# An antibody Fv against a helical FlxA-like protein

The target was an FlxA-like protein from Paenibacillaceae, possibly a single domain of it: MSINFTKAIVDRLQREIAEIESKIPQEKAKADKAQAKIKQLQRDMKLSQSASDLNSKLSRQNKLNEEIKTSTRKQADLAKELATKIVSLKQHLPSKD

The starting binder was an antibody Fv: VH: QVQLVQSGAEVKKPGSSVKVSCKASGGSLYLYKISWVRQAPGQGLEWMGWIRISSGVTNYAQKFQGRVIITADESSNTAYMELNSLKSEDTAVYYCAKLWNYDFDEETPRFLIALDIWGQGTMVTVSS VL: DIVLTQTPLSLPVSLGDQASISCRSSQSLLFSNGNNSLHWYLQKPGQSPKLLIYKASNRYSGVPDRFSGSGSGTDFTLKISRVEAEDLGVYFCSQGELFPPVTFGAGTKLELK

The predicted pose of the binder on its target:
């Protein structure tokens, strides 16, 4: 096992870790946008004078809540993958690092 | 032992941009991330974002999203922070600091970090 | 976002006094592994912040044993058993996770009476 082989593994794991590190904030941004839209809908529903309009806005709010749930699950899955790769990376580093 | 040395003080006009450098010596940043933190005169500390040096992957605080650009040059062991559309409220000392310690809970993983090594700071003054 | 509330904001002392600084978090900082994501920094006059205590109670390398941290969940305390002149400055508590933003308390200025 050469030093060059170990560096190649470390370089690969670092790229994989970085990819996950970039995806997690992207998923969080989706949830944050959906939450902001929910807050706007809730303000608009206070002004609604129509049962038809209110039902439409409630349906949109429910869809946005499902988007938040999906994003939250994806963030958790990415975090578990990240943790696994960090453990694997540590196994290929000098013990003092 | 890693040490972080930042570029010198800057005086800027409103509407302009500033780019602060943070160079490591005494060790490589290849495996690490650098955070940027600012402190307005007489005020507390405000985290701006971090960068993974090896890849350039960043994470920005929402307050600075769209105005801050954090970059790295792995070959020169240097991180950079650029803040655009400067306002007088951006007058502050800007610090770089090394991210340290990846503790986590495997079941619902949360990744604990601290900032163990700090640069000396760069004063940025924004005045008309 | 997690809000950290420090008390007091100013702490006048005499050299040799005991000092106690409180940090309260708006959310629990306790991991299921028993660790807390709460750290303490000291910023001496004219200097950058330096890490003092990590994970609520662990002294960073080179930090004297007169500094101790305690607490869990939402309530944390930094104690200095006998204040020395080199301890004067501003103390910040901080929470840090990779994926919400790092936040800091407003600071506690430890100063001579």
């Amino acid at each position: 096992m050469s030093i060059n082989f170990t560096k190649a593994i470390v370089d690969r794991l670092q790229r994989e870790i970085a990819e996950i590190e970039s995806k997690i904030p992207q998923e969080k941004a989706k949830a944050d946008k959906a939450q902001a839209k929910i807050k706007q809908l809730q303000r608009d529903m206070k002004l609604s004078q129509s049962a038809s309009d209110l039902n439409s806005k409630l349906s949109r709010q429910n869809k946005l809540n499902e988007e938040i749930k999906t994003s939250t699950r994806k963030q958790a899955d990415l975090a578990k993958e990240l943790a696994t790769k960090i453990v694997s990376l540590k196994q290929h580093l000098p013990s003092k690092d | 032992q890693v040490q972080l040395v930042q570029s010198g003080a800057e005086v800027k006009k409103p509407g302009s941009s500033v780019k602060v450098s943070c160079k490591a010596s005494g060790g490589s940043l290849y495996l690490y991330k650098i955070s940027w933190v600012r402190q307005a005169p007489g005020q507390g500390l405000e985290w701006m974002g971090w960068i993974r040096i090896s890849s350039g992957v960043t994470n920005y605080a929402q307050k600075f999203q769209g105005r801050v650009i954090i970059t790295a040059d792995e070959s020169s062991n240097t991180a950079y922070m650029e803040l655009n559309s400067l306002k007088s409220e951006d007058t502050a000392v800007y610090y770089c600091a090394k991210l340290w310690n990846y503790d986590f809970d495997e079941e619902t993983p949360r990744f604990l970090i601290a900032l163990d090594i700090w640069g000396q700071g760069t004063m940025v003054t924004v005045s008309s | 976002d997690i809000v950290l509330t420090q008390t007091p904001l100013s702490l006048p002392v005499s050299l040799g006094d005991q000092a106690s600084i409180s940090c309260r978090s708006s959310q629990s900082l306790l991991f299921s592994n028993g660790n807390n994501s709460l750290h303490w920094y000291l910023q001496k006059p004219g200097q950058s912040p330096k890490l003092l205590i990590y994970k609520a109670s662990n002294r960073y390398s080179g930090v004297p044993d007169r500094f101790s941290g305690s607490g869990s969940g939402t309530d944390f305390t930094l104690k200095i058993s006998r204040v020395e002149a080199e301890d004067l400055g501003v103390y910040f508590c901080s929470q840090g996770e990779l994926f919400p933003p790092v936040t800091f308390g407003a600071g506690t200025k430890l100063e001579l009476k």

All structures and binding outcomes described here were computed, and none was measured. The prefixes H: and L: mark the binder's heavy and light chains, and unprefixed residues belong to the target. Numbering is sequential along each chain.

## The site

The site was mostly helical and joined two stretches of the target, roughly V10 to K28 and A76 to D97. In the starting model, CDR-H1 lay near Q14 and L93, while CDR-H3 covered the surface around A79 and A83. H:K33 and H:R52 formed salt bridges with E21, and L:F99 of CDR-L3 reached across to both stretches.

Each step applied changes to the best design so far, called the reference, and was judged against it.

## The heavy-chain loops

In step 1, predicted affinity following H:S54V/H:E106Y turned out higher. In CDR-H3, H:E106 had only grazed target K80, whereas the tyrosine packed against it. An aromatic ring can lie along the hydrocarbon part of a lysine, which may have been worth more than a loosely placed opposite charge. In CDR-H2, H:V54 stayed as marginal to Q14 as the serine had been.

Nearby, H:Y30 lost its hydrogen bond to D11 and settled against V10 and L93, H:L31 traded Q14 for L89, and H:R52 left A18. The gain could not be assigned to either change alone, and both entered the reference.

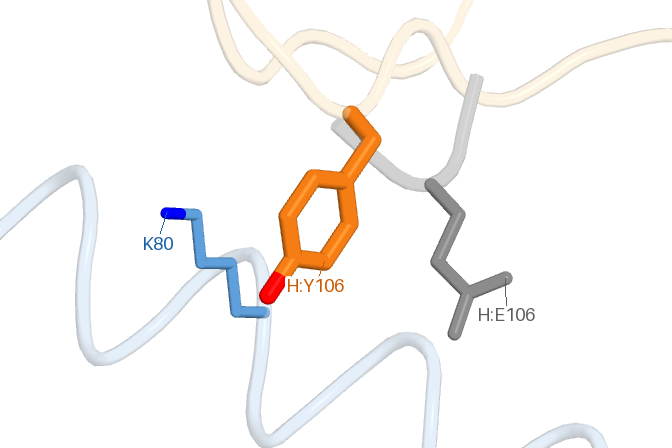
H:E106Y beside target K80, with the old side chain in gray, the new one in orange and the target in blue. In every panel, a dashed line is a polar contact in that particular model; the description keeps to bonds found in a majority of the models.

The computed outcome of step 2, H:L99G/H:D103G, was a large loss of binding. Neither CDR-H3 residue had made steady contact with the target, and the variant could not be placed reliably, so contacts offered no explanation. Glycine frees the backbone, and two together may have loosened the loop that presented the contacting side chains.

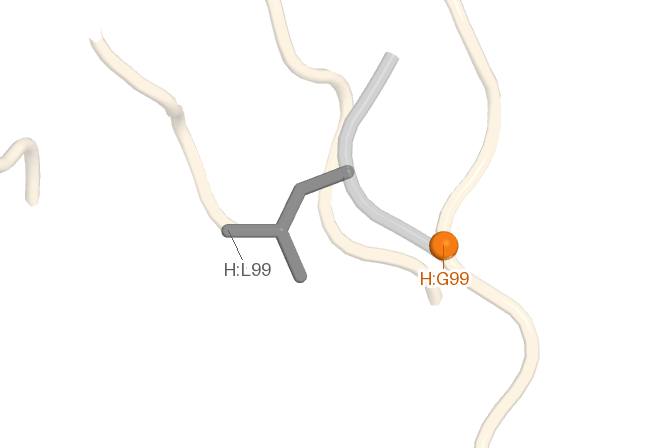
H:L99G, with no target residue near enough to be drawn.

For step 3, the model estimated that H:L31I/L:N35D greatly diminished binding. H:L31 had rested against L89 and K90, while L:N35 in CDR-L1 had no consistent partner on the target. The variant's pose was uncertain. Isoleucine branches closer to the backbone than leucine and may have fitted poorly, but the new negative charge on the light chain could equally have been responsible.

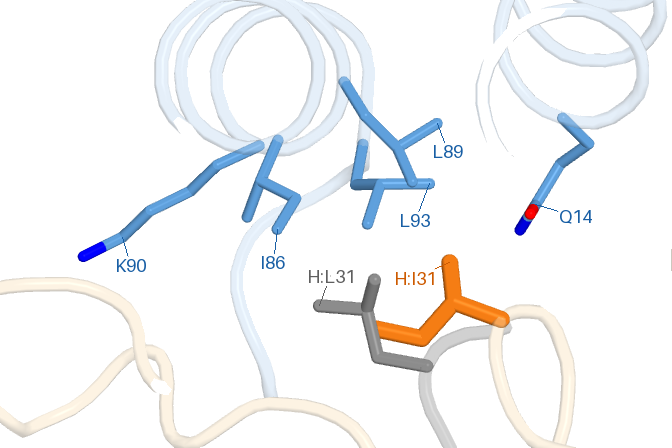
H:L31I with target Q14, I86, L89, K90 and L93.

In step 4, predicted affinity after H:V54I/H:P109L was far lower. H:V54 had only skimmed Q14, but H:P109 in CDR-H3 had sat against A76, A79 and K80. No dependable pose emerged. Alanines leave a helix surface open to close approach, which plausibly suited a compact proline better than a projecting leucine, although the two changes were not separated.

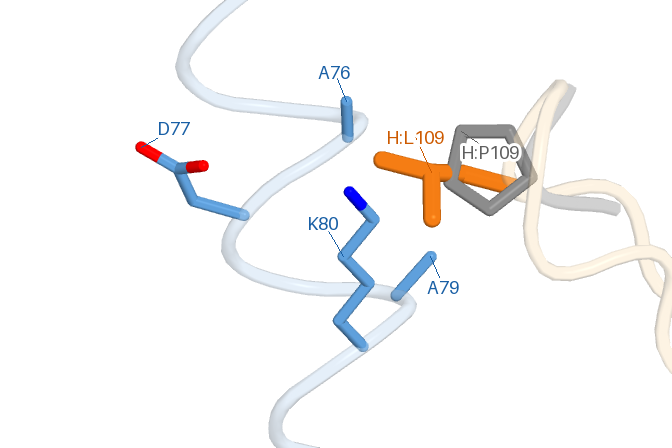
H:P109L, overlaid on the earlier design's pose, with target A76, D77, A79 and K80.

## CDR-H1 beside target Q14, E21 and L93

The modelled result of step 5, H:Y30S/H:D103G, was a steep loss of engagement. The tyrosine had packed against V10 and L93 and made a backbone hydrogen bond with Q14. Serine kept only a faint touch on L93, and H:P109 also lost A79. Removing the ring was a plausible cost. However, H:D103G, still without steady target contact, had also been part of step 2 and may have contributed by altering CDR-H3.

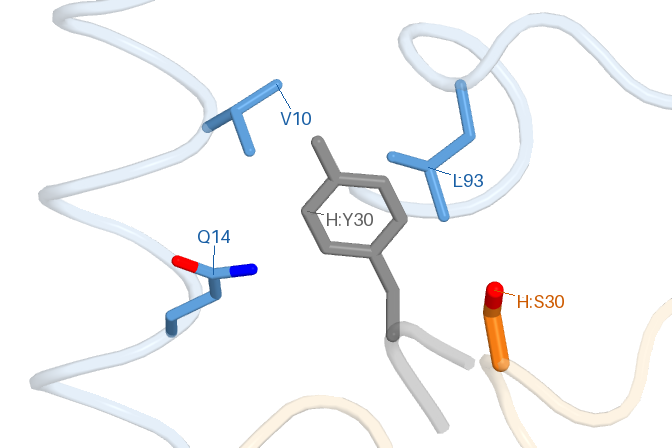
H:Y30S with target V10, Q14 and L93.

In step 6, the model estimated that H:Y30H/L:P100T boosted binding. Histidine preserved the backbone hydrogen bond with Q14 and the packing against L93, though it gave up V10. In CDR-L3, threonine merely brushed K28, as proline had. A smaller ring thus seemed sufficient beside L93, but no new contact accounted for the improvement. Both changes were carried into the reference.

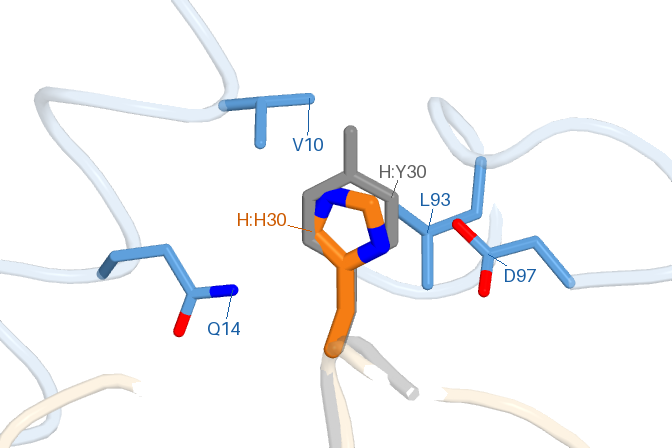
H:Y30H with target V10, Q14, L93 and D97.

Expected affinity following step 7, H:K33E/H:V54H, fell sharply. H:K33 had formed a salt bridge with E21, whereas H:V54 had hardly engaged Q14. The model found no convincing placement for the variant. Charge reversal was the likeliest cause, since it would turn an attraction to E21 into a repulsion, but an effect of the bulkier histidine could not be excluded.

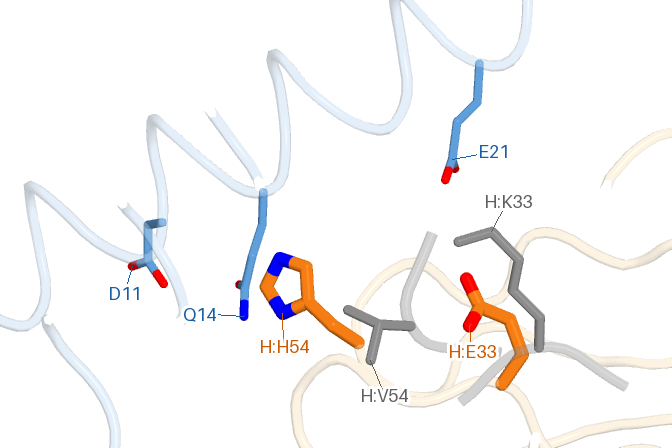
H:K33E/H:V54H with target D11, Q14 and E21.

## CDR-H1 and the patch around target K80

The predicted outcome of step 8, H:H30R/H:P109G, was a large loss of binding. Arginine kept neither the histidine's backbone hydrogen bond nor its hold on L93, and only grazed Q14. Its neighbour H:L31 came away from K90. In CDR-H3, glycine reduced the proline's packing against A76, A79 and K80 to a slight touch on A79. Two separate patches had thinned at once, and either could have mattered.

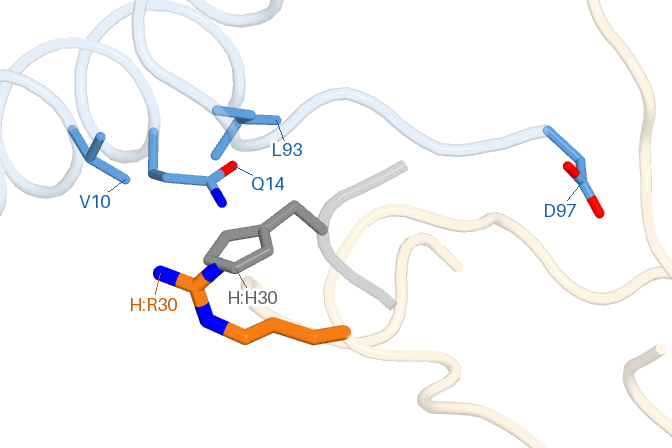
H:H30R with target V10, Q14, L93 and D97.

For step 9, the model estimated that H:L31F/H:P109G severely weakened binding. Phenylalanine lay against L89 and L93, where leucine had contacted K90, and H:V54 gained packing against Q14. However, H:H30 lost both Q14 and L93, as though the larger ring had displaced it. Glycine again made only glancing contact, here with A76 and A79. The new hydrophobic packing apparently did not repay these losses.

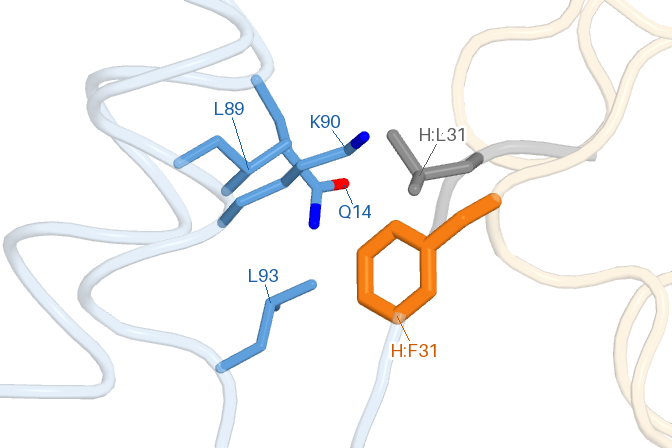
H:L31F with target Q14, L89, K90 and L93.

In step 10, computed affinity following H:H30R/H:Y106E came out far lower. This time the arginine made no steady target contact, and the restored glutamate scarcely reached K80. H:L31 lost K90 and H:R52 lost its hydrogen bond to Q14, although H:V54 packed against that glutamine. Both variants containing H:R30 had shed CDR-H1 contacts, suggesting that a long, flexible cation was a poor substitute for a ring, but neither tested it alone.

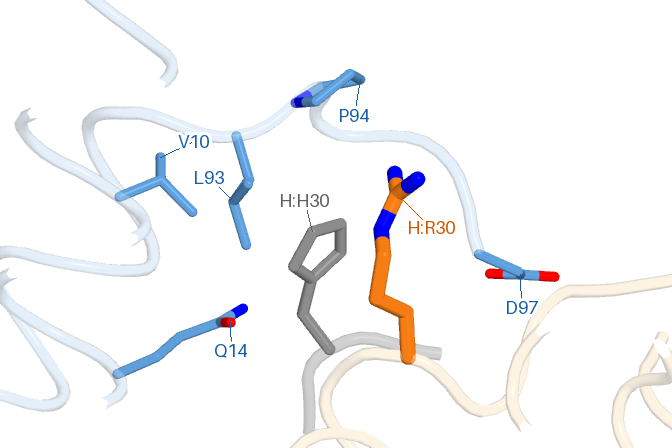
H:H30R with target V10, Q14, L93, P94 and D97.

## The surface around target E21 and L82

The modelled outcome of step 11, H:V57Y/L:F99D, was a major loss of engagement. H:V57 in CDR-H2 had lain against A18 and E21, and L:F99 against E21, I24, P25 and L82. The variant had no trustworthy pose. Aspartate would strip the cover from a largely nonpolar patch and bring a like charge close to E21, while tyrosine may have been too large for the valine's place.

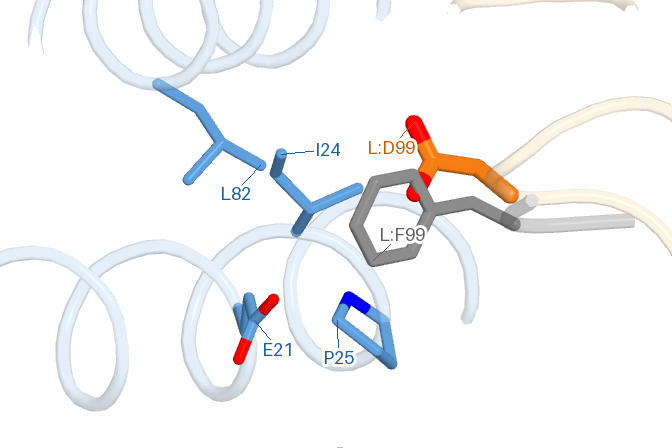
L:F99D, overlaid on the earlier design's pose, with target E21, I24, P25 and L82.

In step 12, the model estimated that H:R52H/H:F104V greatly reduced binding. H:R52 in CDR-H2 had combined a hydrogen bond to Q14 with a salt bridge to E21, and H:F104 in CDR-H3 had covered A79, K80 and A83. The new arrangement remained unresolved. Histidine, shorter and mostly neutral, was unlikely to do both of the arginine's jobs, and valine offered much less surface than phenylalanine.

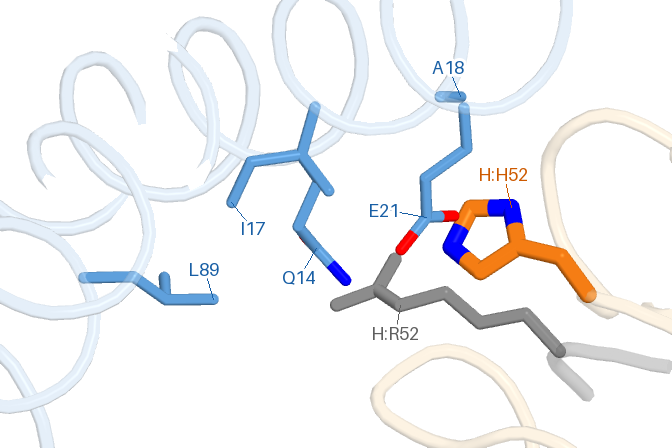
H:R52H with target Q14, I17, A18, E21 and L89.

## The target's C-terminal tail and adjoining helix

Predicted affinity following step 13, H:S28R/H:L29I, was essentially unchanged. In CDR-H1, H:S28 had contacted D97, whereas arginine hydrogen-bonded to the backbone of P94 and packed against K96. Neither H:L29 nor its replacement engaged the target steadily, and H:V54 gained packing against Q14. Contacts with a possibly mobile tail may have been worth little, and the reference was kept.

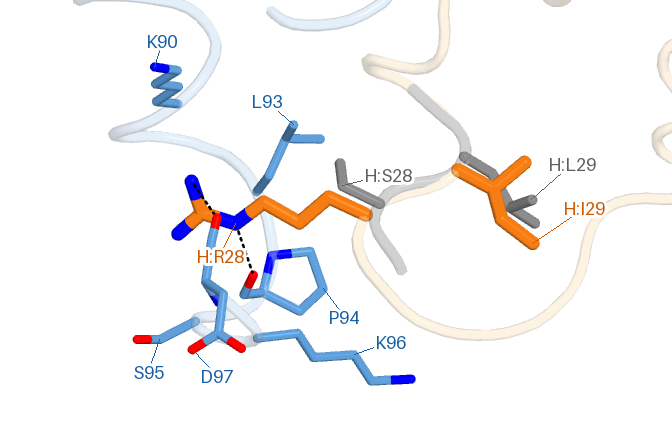
H:S28R/H:L29I with target K90, L93, P94, S95, K96 and D97.

The computed outcome of step 14, H:S28R/H:P109V, was a large loss of binding. The arginine now only brushed L93 and P94. Valine reached A76, A79 and K80 just as proline had, so the contacts there did not explain the result. Because H:S28R had been tolerated in step 13, suspicion fell on the valine. Leucine, glycine and valine had now each replaced H:P109 in much poorer variants, suggesting that proline's constrained backbone mattered as well as its fit.

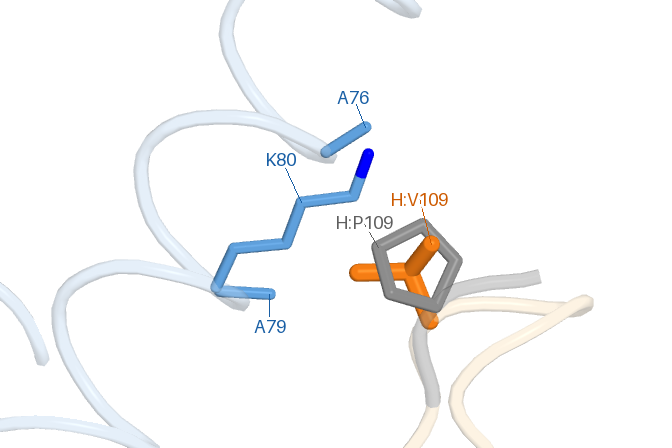
H:P109V with target A76, A79 and K80.

For step 15, the model estimated that H:H30Y/L:N36T left binding about the same. Tyrosine kept the backbone hydrogen bond with Q14 and packed against V10 and Q14 as well as L93. L:T36 in CDR-L1, like the asparagine before it, had no steady target contact. Either ring therefore seemed acceptable, which cautioned against crediting histidine alone for step 6. Neither change was retained.

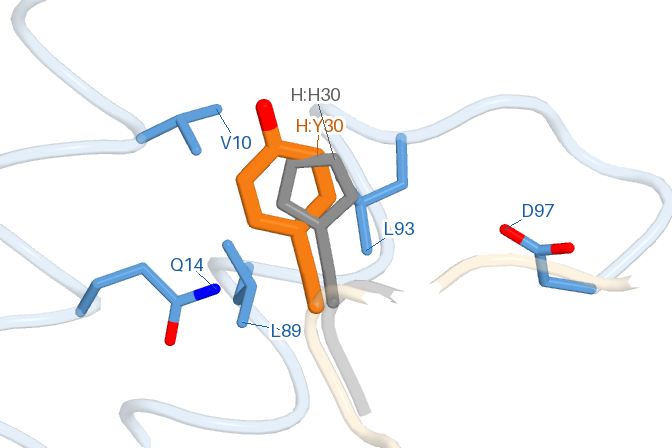
H:H30Y with target V10, Q14, L89, L93 and D97.

## The whole interface

The best design overall was the reference established in step 6: VH: QVQLVQSGAEVKKPGSSVKVSCKASGGSLHLYKISWVRQAPGQGLEWMGWIRIVSGVTNYAQKFQGRVIITADESSNTAYMELNSLKSEDTAVYYCAKLWNYDFDYETPRFLIALDIWGQGTMVTVSS VL: DIVLTQTPLSLPVSLGDQASISCRSSQSLLFSNGNNSLHWYLQKPGQSPKLLIYKASNRYSGVPDRFSGSGSGTDFTLKISRVEAEDLGVYFCSQGELFTPVTFGAGTKLELK

It carried H:Y30H/H:S54V/H:E106Y/L:P100T and was predicted to bind far better than the starting Fv, with moderate confidence in the modelled interface.

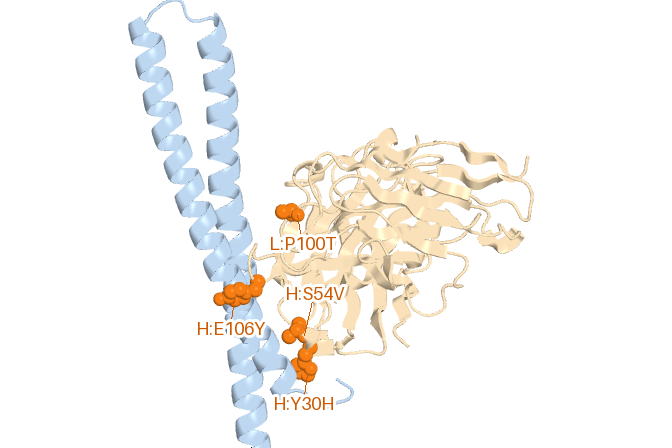
The final complex, with the target in pale blue, the binder in pale orange and the side chains that differ from the start as orange spheres.

Because changes always came in pairs, the preferences of single positions remained inferences. Around target E21, the predictions favored positive charge from H:K33 and H:R52, with the compact H:V57 alongside and the aromatic L:F99 spanning I24, P25 and L82. Along the helix from A76 to A83, they favored rings: aromatic H:F104, H:Y106 and H:F111, and a rigid H:P109. Near Q14, K90 and L93, they favored H:H30 or H:Y30, followed by H:L31.

The predictions argued against acidic residues facing E21, the removal of aromatic packing, new glycines in CDR-H3 and every tested replacement of H:P109. Additional contacts with the target's tail brought no clear advantage. The favored binder paired its charges with E21 and laid rings against the helices, from loops that kept their shape.